Sequence changes in an antibody Fv against a Holdemania glycosyltransferase family 2 protein

Target, a glycosyltransferase family 2 protein from Holdemania: MKTLVIIPAYNESSNIVNVINNLDNYYNNYDYIVINDCSTDNTESILNVNNIRHITLPVNLGLAGAVQTGYKYAWENGYECAIQFDGDGQHEAIFISTMIKEIEKGADIVQWH

Starting Fv, with VH and VL each numbered sequentially: VH: QVQLVQSGAEVKKPGSSVKVSCKASGGTFSTSAYSWVRQAPGQGLEWMGWILLYFDDTNYAQKFQGRVIITADESSNTAYMELNSLKSEDTAVYYCAKSPSLLRGAVLLFNPRIMHIWGQGTMVTVSS VL: DIVLTQTPLSLPVSLGDQASISCRSSQSLVNSNGNTYLHWYLQKPGQSPKLLIYKVSNRFSGVPDRFSGSGSGTDFTLKISRVEAEDLGVYFCSQALGGGPITFGAGTKLELK

Here is the predicted structure of the unmutated complex.
């Protein structure tokens, strides 16, 4: 199951690198993308300098709009699962791996119905 | 138990339009993808297009571009296919079909490339 | 558009026979996500099409294990180990690779001799 972790970001210049490093510390069978929601701080520059995969929105859409942008990206790029990850520093990347494993045990949704 | 129930058979004159409905019961309507597929008498299956409700996005086969309009009404859990400028070669059974999807908390599962549940079909006859 | 060529177009059988239906694609059906989007549908007389096998070899819920799908890239096969009366009808292969319309093979009519 090809999975995309969607990381919405608005004015996260001090935190976004730590969020990505935490994800990179675990070997996980998923991709990620940052949705930079028209940040007004150094978030864009930090994403570029660190070669972090991202999309920058031309206007601020808010959390829901950024997440929806990420879901559409997942759809267009052949992902079958998309997970919102807010990166608030209290959630470890290990929780994403556990969630994917639980989904994979029960989630061949073609068989449901 | 998701079920798709389509509107009844229609007889139309050339040059008119038809709008076929497909009502979903059970399951989640708003995160689903719905395709329309037609079958002329004695012929094979022909995909016409789909609607992806969550993204408010439609995609049409080039053959039908400009003649087909696929819409949905979330308040009634109903998808629609409208075909304009009807010709005798548009005589067919029209099917709606649903793809799997599930939104649960922060997780979206989707497989829009698979049509796992089909409606009963709607016969549309175009004759003068 | 991706063309699917089914052979044979008509397959007369006796009950209990093994049946084999071929589907050949004009291009590879392997998506960048690693999935192969080749599906099989059965349309019994007077009924809607029903999903039989998805992504080459996965049987849909309620499909007997006498049905098996195989193949890779451009060449695919549906096999029925012992044909029963309920198996009669028209079999369609279908591709849903993306980037264009969903297409179907012309169908193979499985019928009694």

All structures and binding outcomes described here are computed predictions, with no experimental measurement behind them.

Candidate 1. Where VH F55T + VH L108D + VL R59Y is made, predicted affinity falls sharply. In the starting design, VH F55 rests against target Y71, K72 and W75, VH L108 lies against target Y71 and pairs its backbone with target A82, and VL R59 makes a backbone hydrogen bond to target Q111. The candidate cannot be placed reliably on the target. Polar side chains probably suit the aromatic patch poorly, but no single change can be blamed. The starting design remains the current lead.

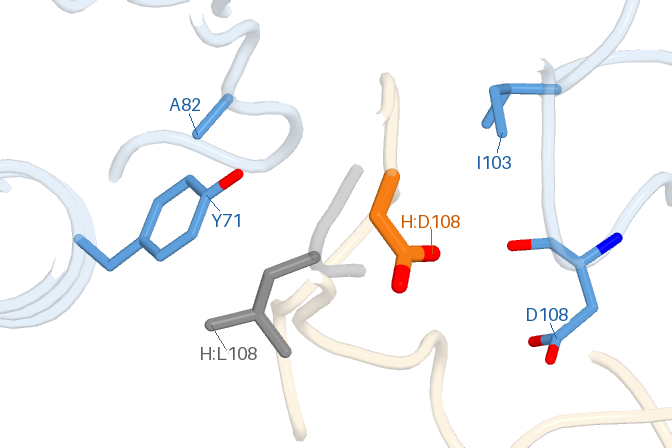
VH L108D beside target Y71, A82, I103 and D108, with the old side chain gray, the new one orange and target residues blue. Only one of the repeated predictions is pictured each time, with dashes for its possible hydrogen bonds; a bond that most other predictions lack is treated as absent in the text.

Candidate 2. Predicted binding to the target after VH A106G is improved. In CDR-H3, the alanine hydrogen-bonds through its backbone to target Y71 and the main chain of target Q84, and also presses against Q84. Glycine keeps the hydrogen bonds and gives up the packing. Removing the methyl may let the loop settle more comfortably along the target strand. This candidate becomes the current lead.

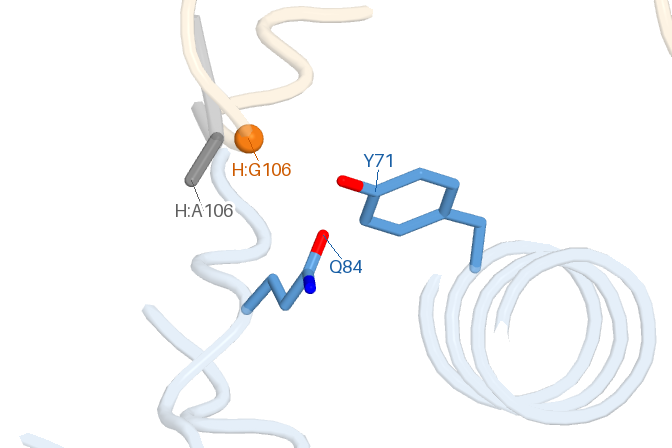
VH A106G with target Y71 and Q84.

Candidate 3. Computed affinity following VH P100K turns out higher. The proline lies against target I109 and V110, whereas the lysine has no lasting contact with the target, so the contacts do not explain the gain. Freeing the start of CDR-H3 from the proline ring is one possible cause. The change joins VH A106G in the current lead.

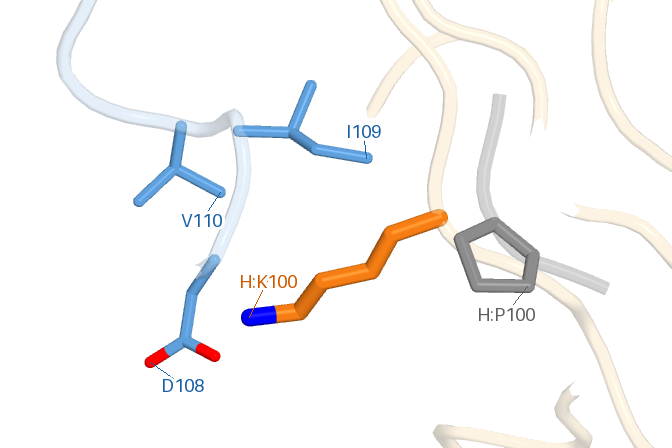
VH P100K with target D108, I109 and V110.

Candidate 4. With VH P112V, the binder's predicted affinity drops steeply. Valine contacts target W75 as proline does, and the model even adds a hydrogen bond from VH D57 to that tryptophan and packing of VH F110 against target A74 and E80. Nothing in these contacts accounts for the loss, although a beta-branched residue may fit the loop's shape poorly here. The change is dropped.

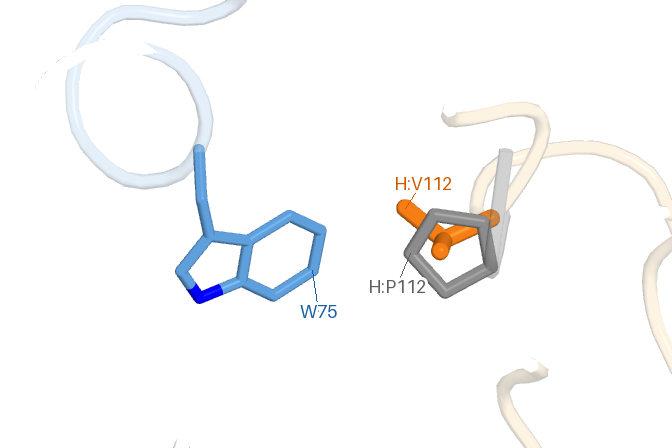
VH P112V with target W75.

Candidate 5. Modelled binding after VH L108F is reduced. Like leucine, phenylalanine sits against target Y71 and keeps the main-chain hydrogen bond with target A82. Elsewhere, VH Y54 and VH F110 gain contacts with target Q68 and A74 respectively, while VL N33 loses its packing against target G78. The larger ring may force its neighbours to adjust, but no clear cause emerges. The current lead stands.

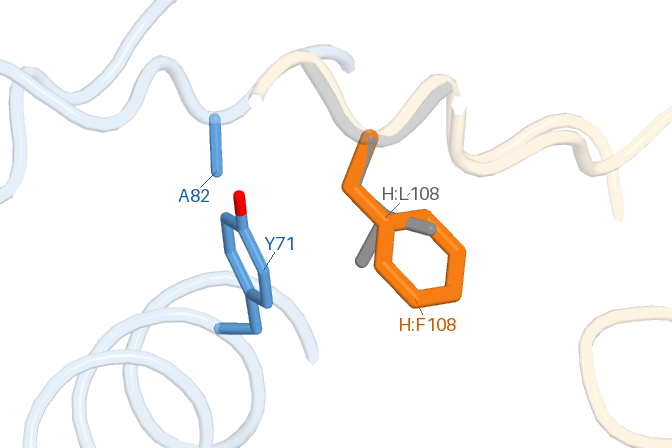
VH L108F with target Y71 and A82.

Candidate 6. Predicted affinity following VH G106A turns out much lower. This reversion restores the packing against target Q84 and leaves the backbone hydrogen bonds to target Y71 and Q84 intact. Glycine is thus preferred with either proline or lysine at VH 100, which suggests that VH 106 works through its backbone and that even a methyl gets in the way. The glycine stays.

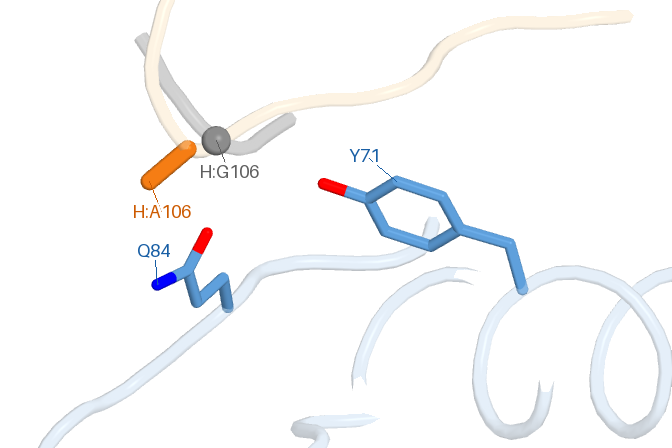
VH G106A with target Y71 and Q84.

Candidate 7. Where VH F55E + VH P112I + VL K55N is made, expected affinity falls far below that of the current lead. In the lead, VH F55 covers target Y71, K72 and W75, VH P112 also meets target W75, and VL K55 forms a salt bridge with target E80. No dependable binding mode is found for the candidate. Removing an aromatic ring and a complementary charge together is plausibly costly, though the individual effects are not separated. None of the changes is kept.

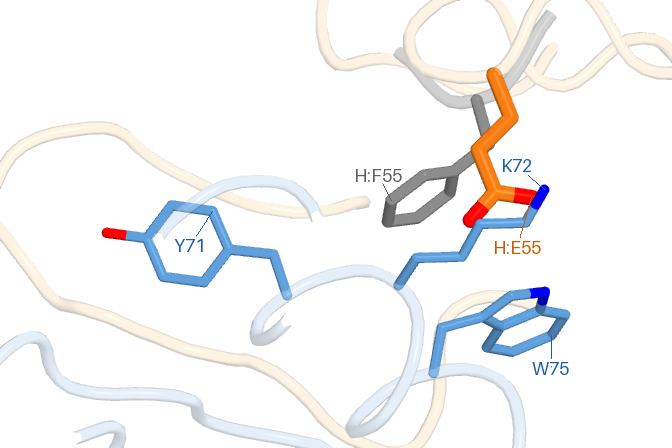
VH F55E, laid onto the earlier design's pose, with target Y71, K72 and W75.

Candidate 8. Binding after VH F55Y + VH R104Y + VH N111Y is predicted to be greatly reduced. In the current lead, VH F55 lies on the target helix carrying Y71 and W75, VH R104 hydrogen-bonds to target H113, and VH N111 grazes target E80. The candidate's placement is too uncertain to assign new contacts. The tyrosines may crowd the interface or remove a useful polar interaction, and it is unclear which matters most. The lead is unchanged.

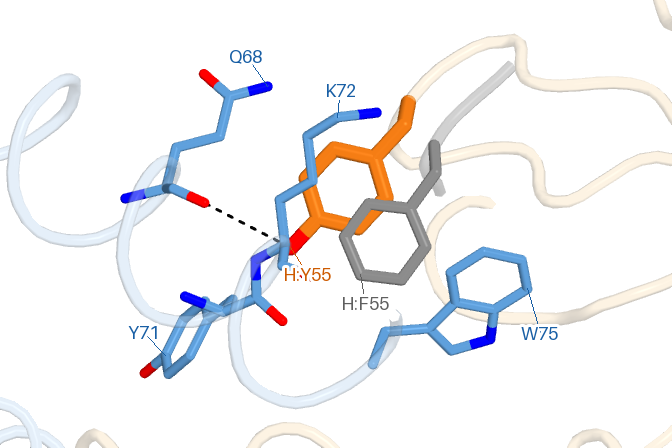
VH F55Y with target Q68, Y71, K72 and W75.

Candidate 9. Computed affinity following VL K55D turns out lower. The CDR-L2 lysine forms a salt bridge with target E80, and aspartate instead places a negative charge near that glutamate. Losing the attraction is a likely cause, with repulsion possibly contributing. The current lead keeps its lysine.

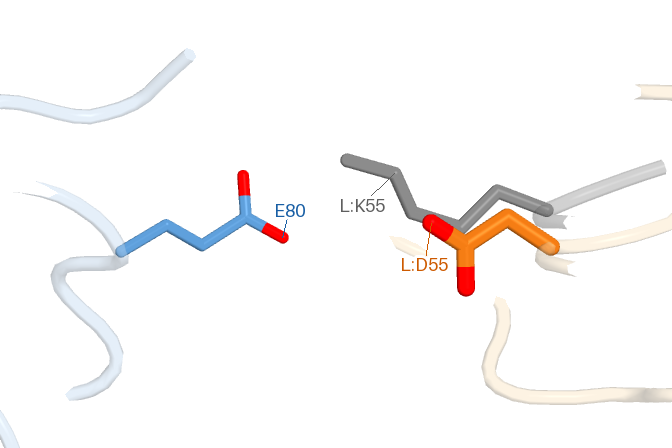
VL K55D with target E80.

Candidate 10. With VH L108I + VH F110N + VH N111G, modelled affinity declines steeply. The binder shifts on the target. VH 108 leaves target Y71 and A82 for target I103, VH 110 trades its packing against target W75 and main-chain pairing with target E80 for other contacts with that glutamate, and VH 111 loses its faint contact. VH G106 also loses its backbone bond to target Q84. Together the changes appear to undo the pairing of CDR-H3 with the target strand, and all are discarded.

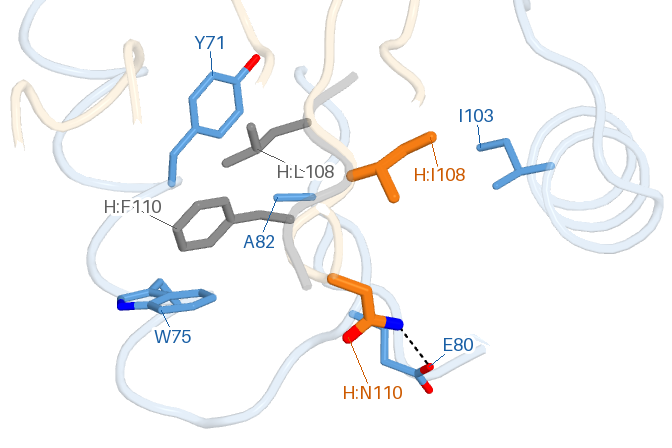
VH L108I + VH F110N with target Y71, W75, E80, A82 and I103.

Candidate 11. Predicted binding to the target after VH P112I is strongly reduced. Isoleucine retains the proline's contact with target W75, VH D57 and VH F110 gain the same contacts as with valine, and VL N33 no longer rests against target G78. Again the contacts offer little explanation. The similar results for valine and isoleucine support the inference that branching next to the backbone is unfavorable here. The current lead is retained.

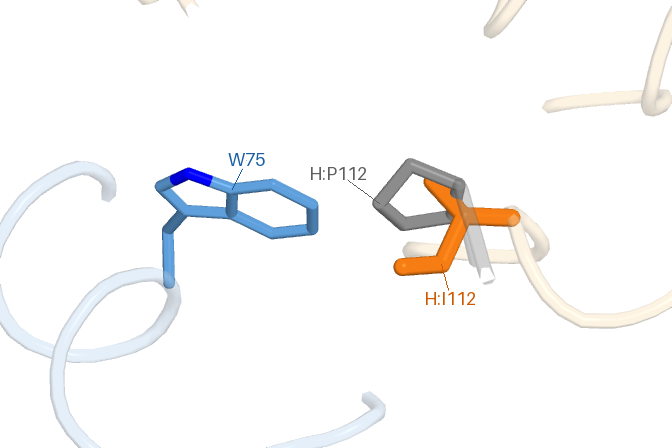
VH P112I with target W75.

Candidate 12. Expected affinity following VH V107P turns out far lower. In the current lead, the valine nestles against target I83 and W112, between residues whose backbones pair with the target strand. The proline candidate yields no trustworthy complex. Proline lacks an amide hydrogen and restricts backbone angles, so it probably distorts this extended segment. The valine stays.

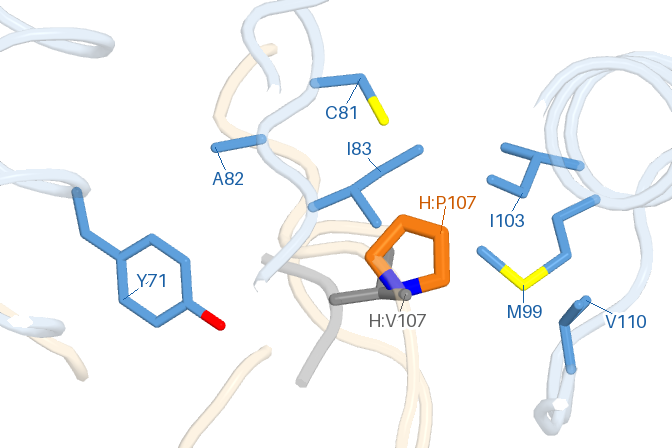
VH V107P with nearby target residues, including C81, A82, I83, M99 and I103.

Candidate 13. Where VL Y37R is made, predicted affinity drops sharply. The CDR-L1 tyrosine only brushes target E80. Arginine makes similarly marginal contact with target G78 and E80 and forms no salt bridge, while VH D57 gains a hydrogen bond to target W75. These small differences do not explain the loss; the tyrosine may help support the neighbouring loops. The change is not adopted.

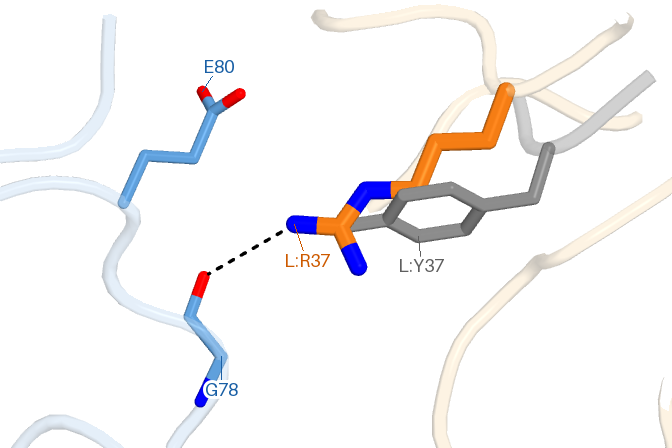
VL Y37R with target G78 and E80.

Candidate 14. Modelled binding after VL K55A is greatly reduced. Alanine loses the salt bridge with target E80 and makes no stable contact in its place, and VL N33 loses its packing against target G78. Together with the aspartate result, this points to the lysine's ion pair as valuable, although charge alone does not explain why the neutral replacement fares worse than the acidic one. The current lead stands.

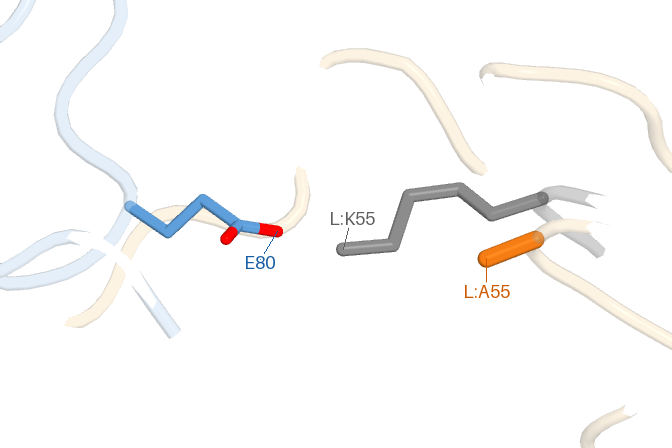
VL K55A with target E80.

Candidate 15. Computed affinity following VH R104I turns out much lower. Arginine reaches target H113 with a hydrogen bond, whereas isoleucine merely skims target D108 and V110. The position seems to benefit from a long, polar side chain, and isoleucine has neither the reach nor the hydrogen-bonding group. The arginine is kept.

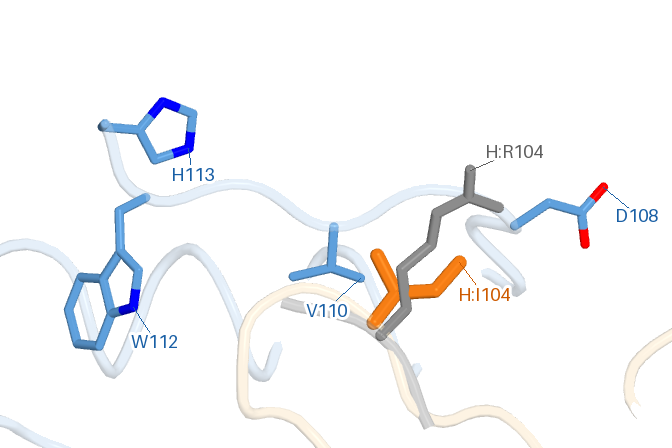
VH R104I with target D108, V110, W112 and H113.

Candidate 16. With VH K100P + VH R104E + VH L108G, predicted affinity falls by a wide margin. The restored proline meets target V110 and W112, but the glutamate loses the arginine's hydrogen bond to target H113. Glycine keeps the backbone bond with target A82 while giving up contact with target Y71, and VH V107 and VH L109 come away from target I83 and I103 respectively. Weaker hydrophobic packing may contribute, and earlier single changes also cast suspicion on the replacements at VH 100 and VH 104. The current lead is unchanged.

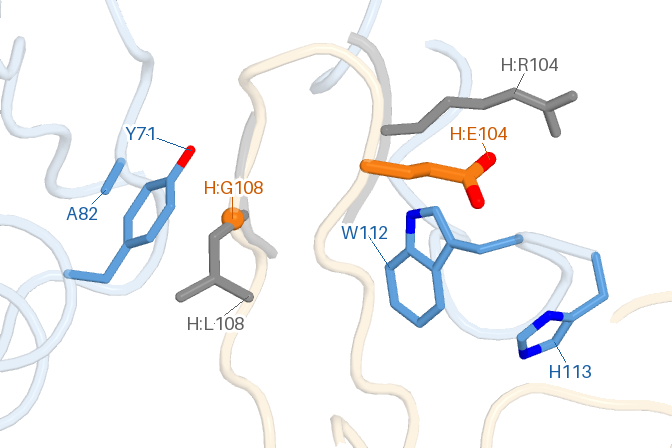
VH L108G + VH R104E with target Y71, A82, W112 and H113.

Candidate 17. Predicted binding to the target after VH L108F + VH P112R + VL N35Y is improved. VH F108 preserves the leucine's contacts with target Y71 and A82. VH R112 still lies against target W75, and now also meets target G78 and hydrogen-bonds to the backbone of target W75 and Y79. Where VL N35 hardly reaches target E80, the tyrosine rests against it and hydrogen-bonds to the backbone of target M1. VH F110 also gains packing against target A74 and Y79. Because VH L108F alone is unfavorable, the gain probably arises from the other changes or from the combination, but their shares are unknown. This candidate becomes the current lead.

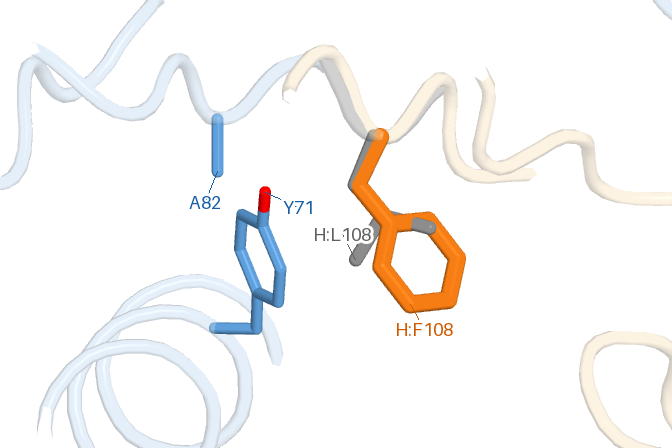
VH L108F with target Y71 and A82.

The best design overall is candidate 17, which carries VH P100K + VH A106G + VH L108F + VH P112R + VL N35Y and is predicted to bind far better than the starting Fv.

Final sequence: VH: QVQLVQSGAEVKKPGSSVKVSCKASGGTFSTSAYSWVRQAPGQGLEWMGWILLYFDDTNYAQKFQGRVIITADESSNTAYMELNSLKSEDTAVYYCAKSKSLLRGGVFLFNRRIMHIWGQGTMVTVSS VL: DIVLTQTPLSLPVSLGDQASISCRSSQSLVNSNGYTYLHWYLQKPGQSPKLLIYKVSNRFSGVPDRFSGSGSGTDFTLKISRVEAEDLGVYFCSQALGGGPITFGAGTKLELK

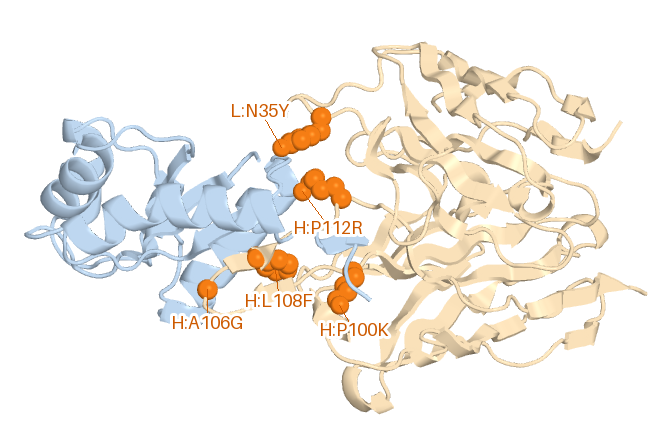
The final complex, with the target pale blue, the binder pale orange and the side chains that differ from the start as orange spheres.

The predictions favor a binder whose CDR-H3 runs along the target strand, with the backbones of VH 106, 108 and 110 pairing with target Q84, A82 and E80. Glycine is preferred over alanine at VH 106. Hydrophobic side chains follow it: VH V107 and VH L109 face target I83, C81 and I103, while leucine or, in the final combination, phenylalanine at VH 108 joins VH F110 against target Y71 and W75. VH W50, L52, Y54 and F55 cover the same aromatic patch, although none of these is tested alone.

Around this core, the predictions favor long side chains that reach polar partners: VL K55 for target E80 and arginine at VH 104, whose bond to target H113 appears in the preceding lead but not in the final complex. Arginine at VH 112 and tyrosine at VL 35, which bond to the target backbone, are supported only as part of a combination. Lysine is preferred over proline at VH 100, and tyrosine over arginine at VL 37.

The predictions argue against proline at VH 107, beta-branched residues at VH 112, removal of the positive charge at VL 55, and combinations that strip large hydrophobic side chains from VH 55, 108 or 110. Added contacts alone are a poor guide against this target, since several candidates gain them while losing predicted affinity.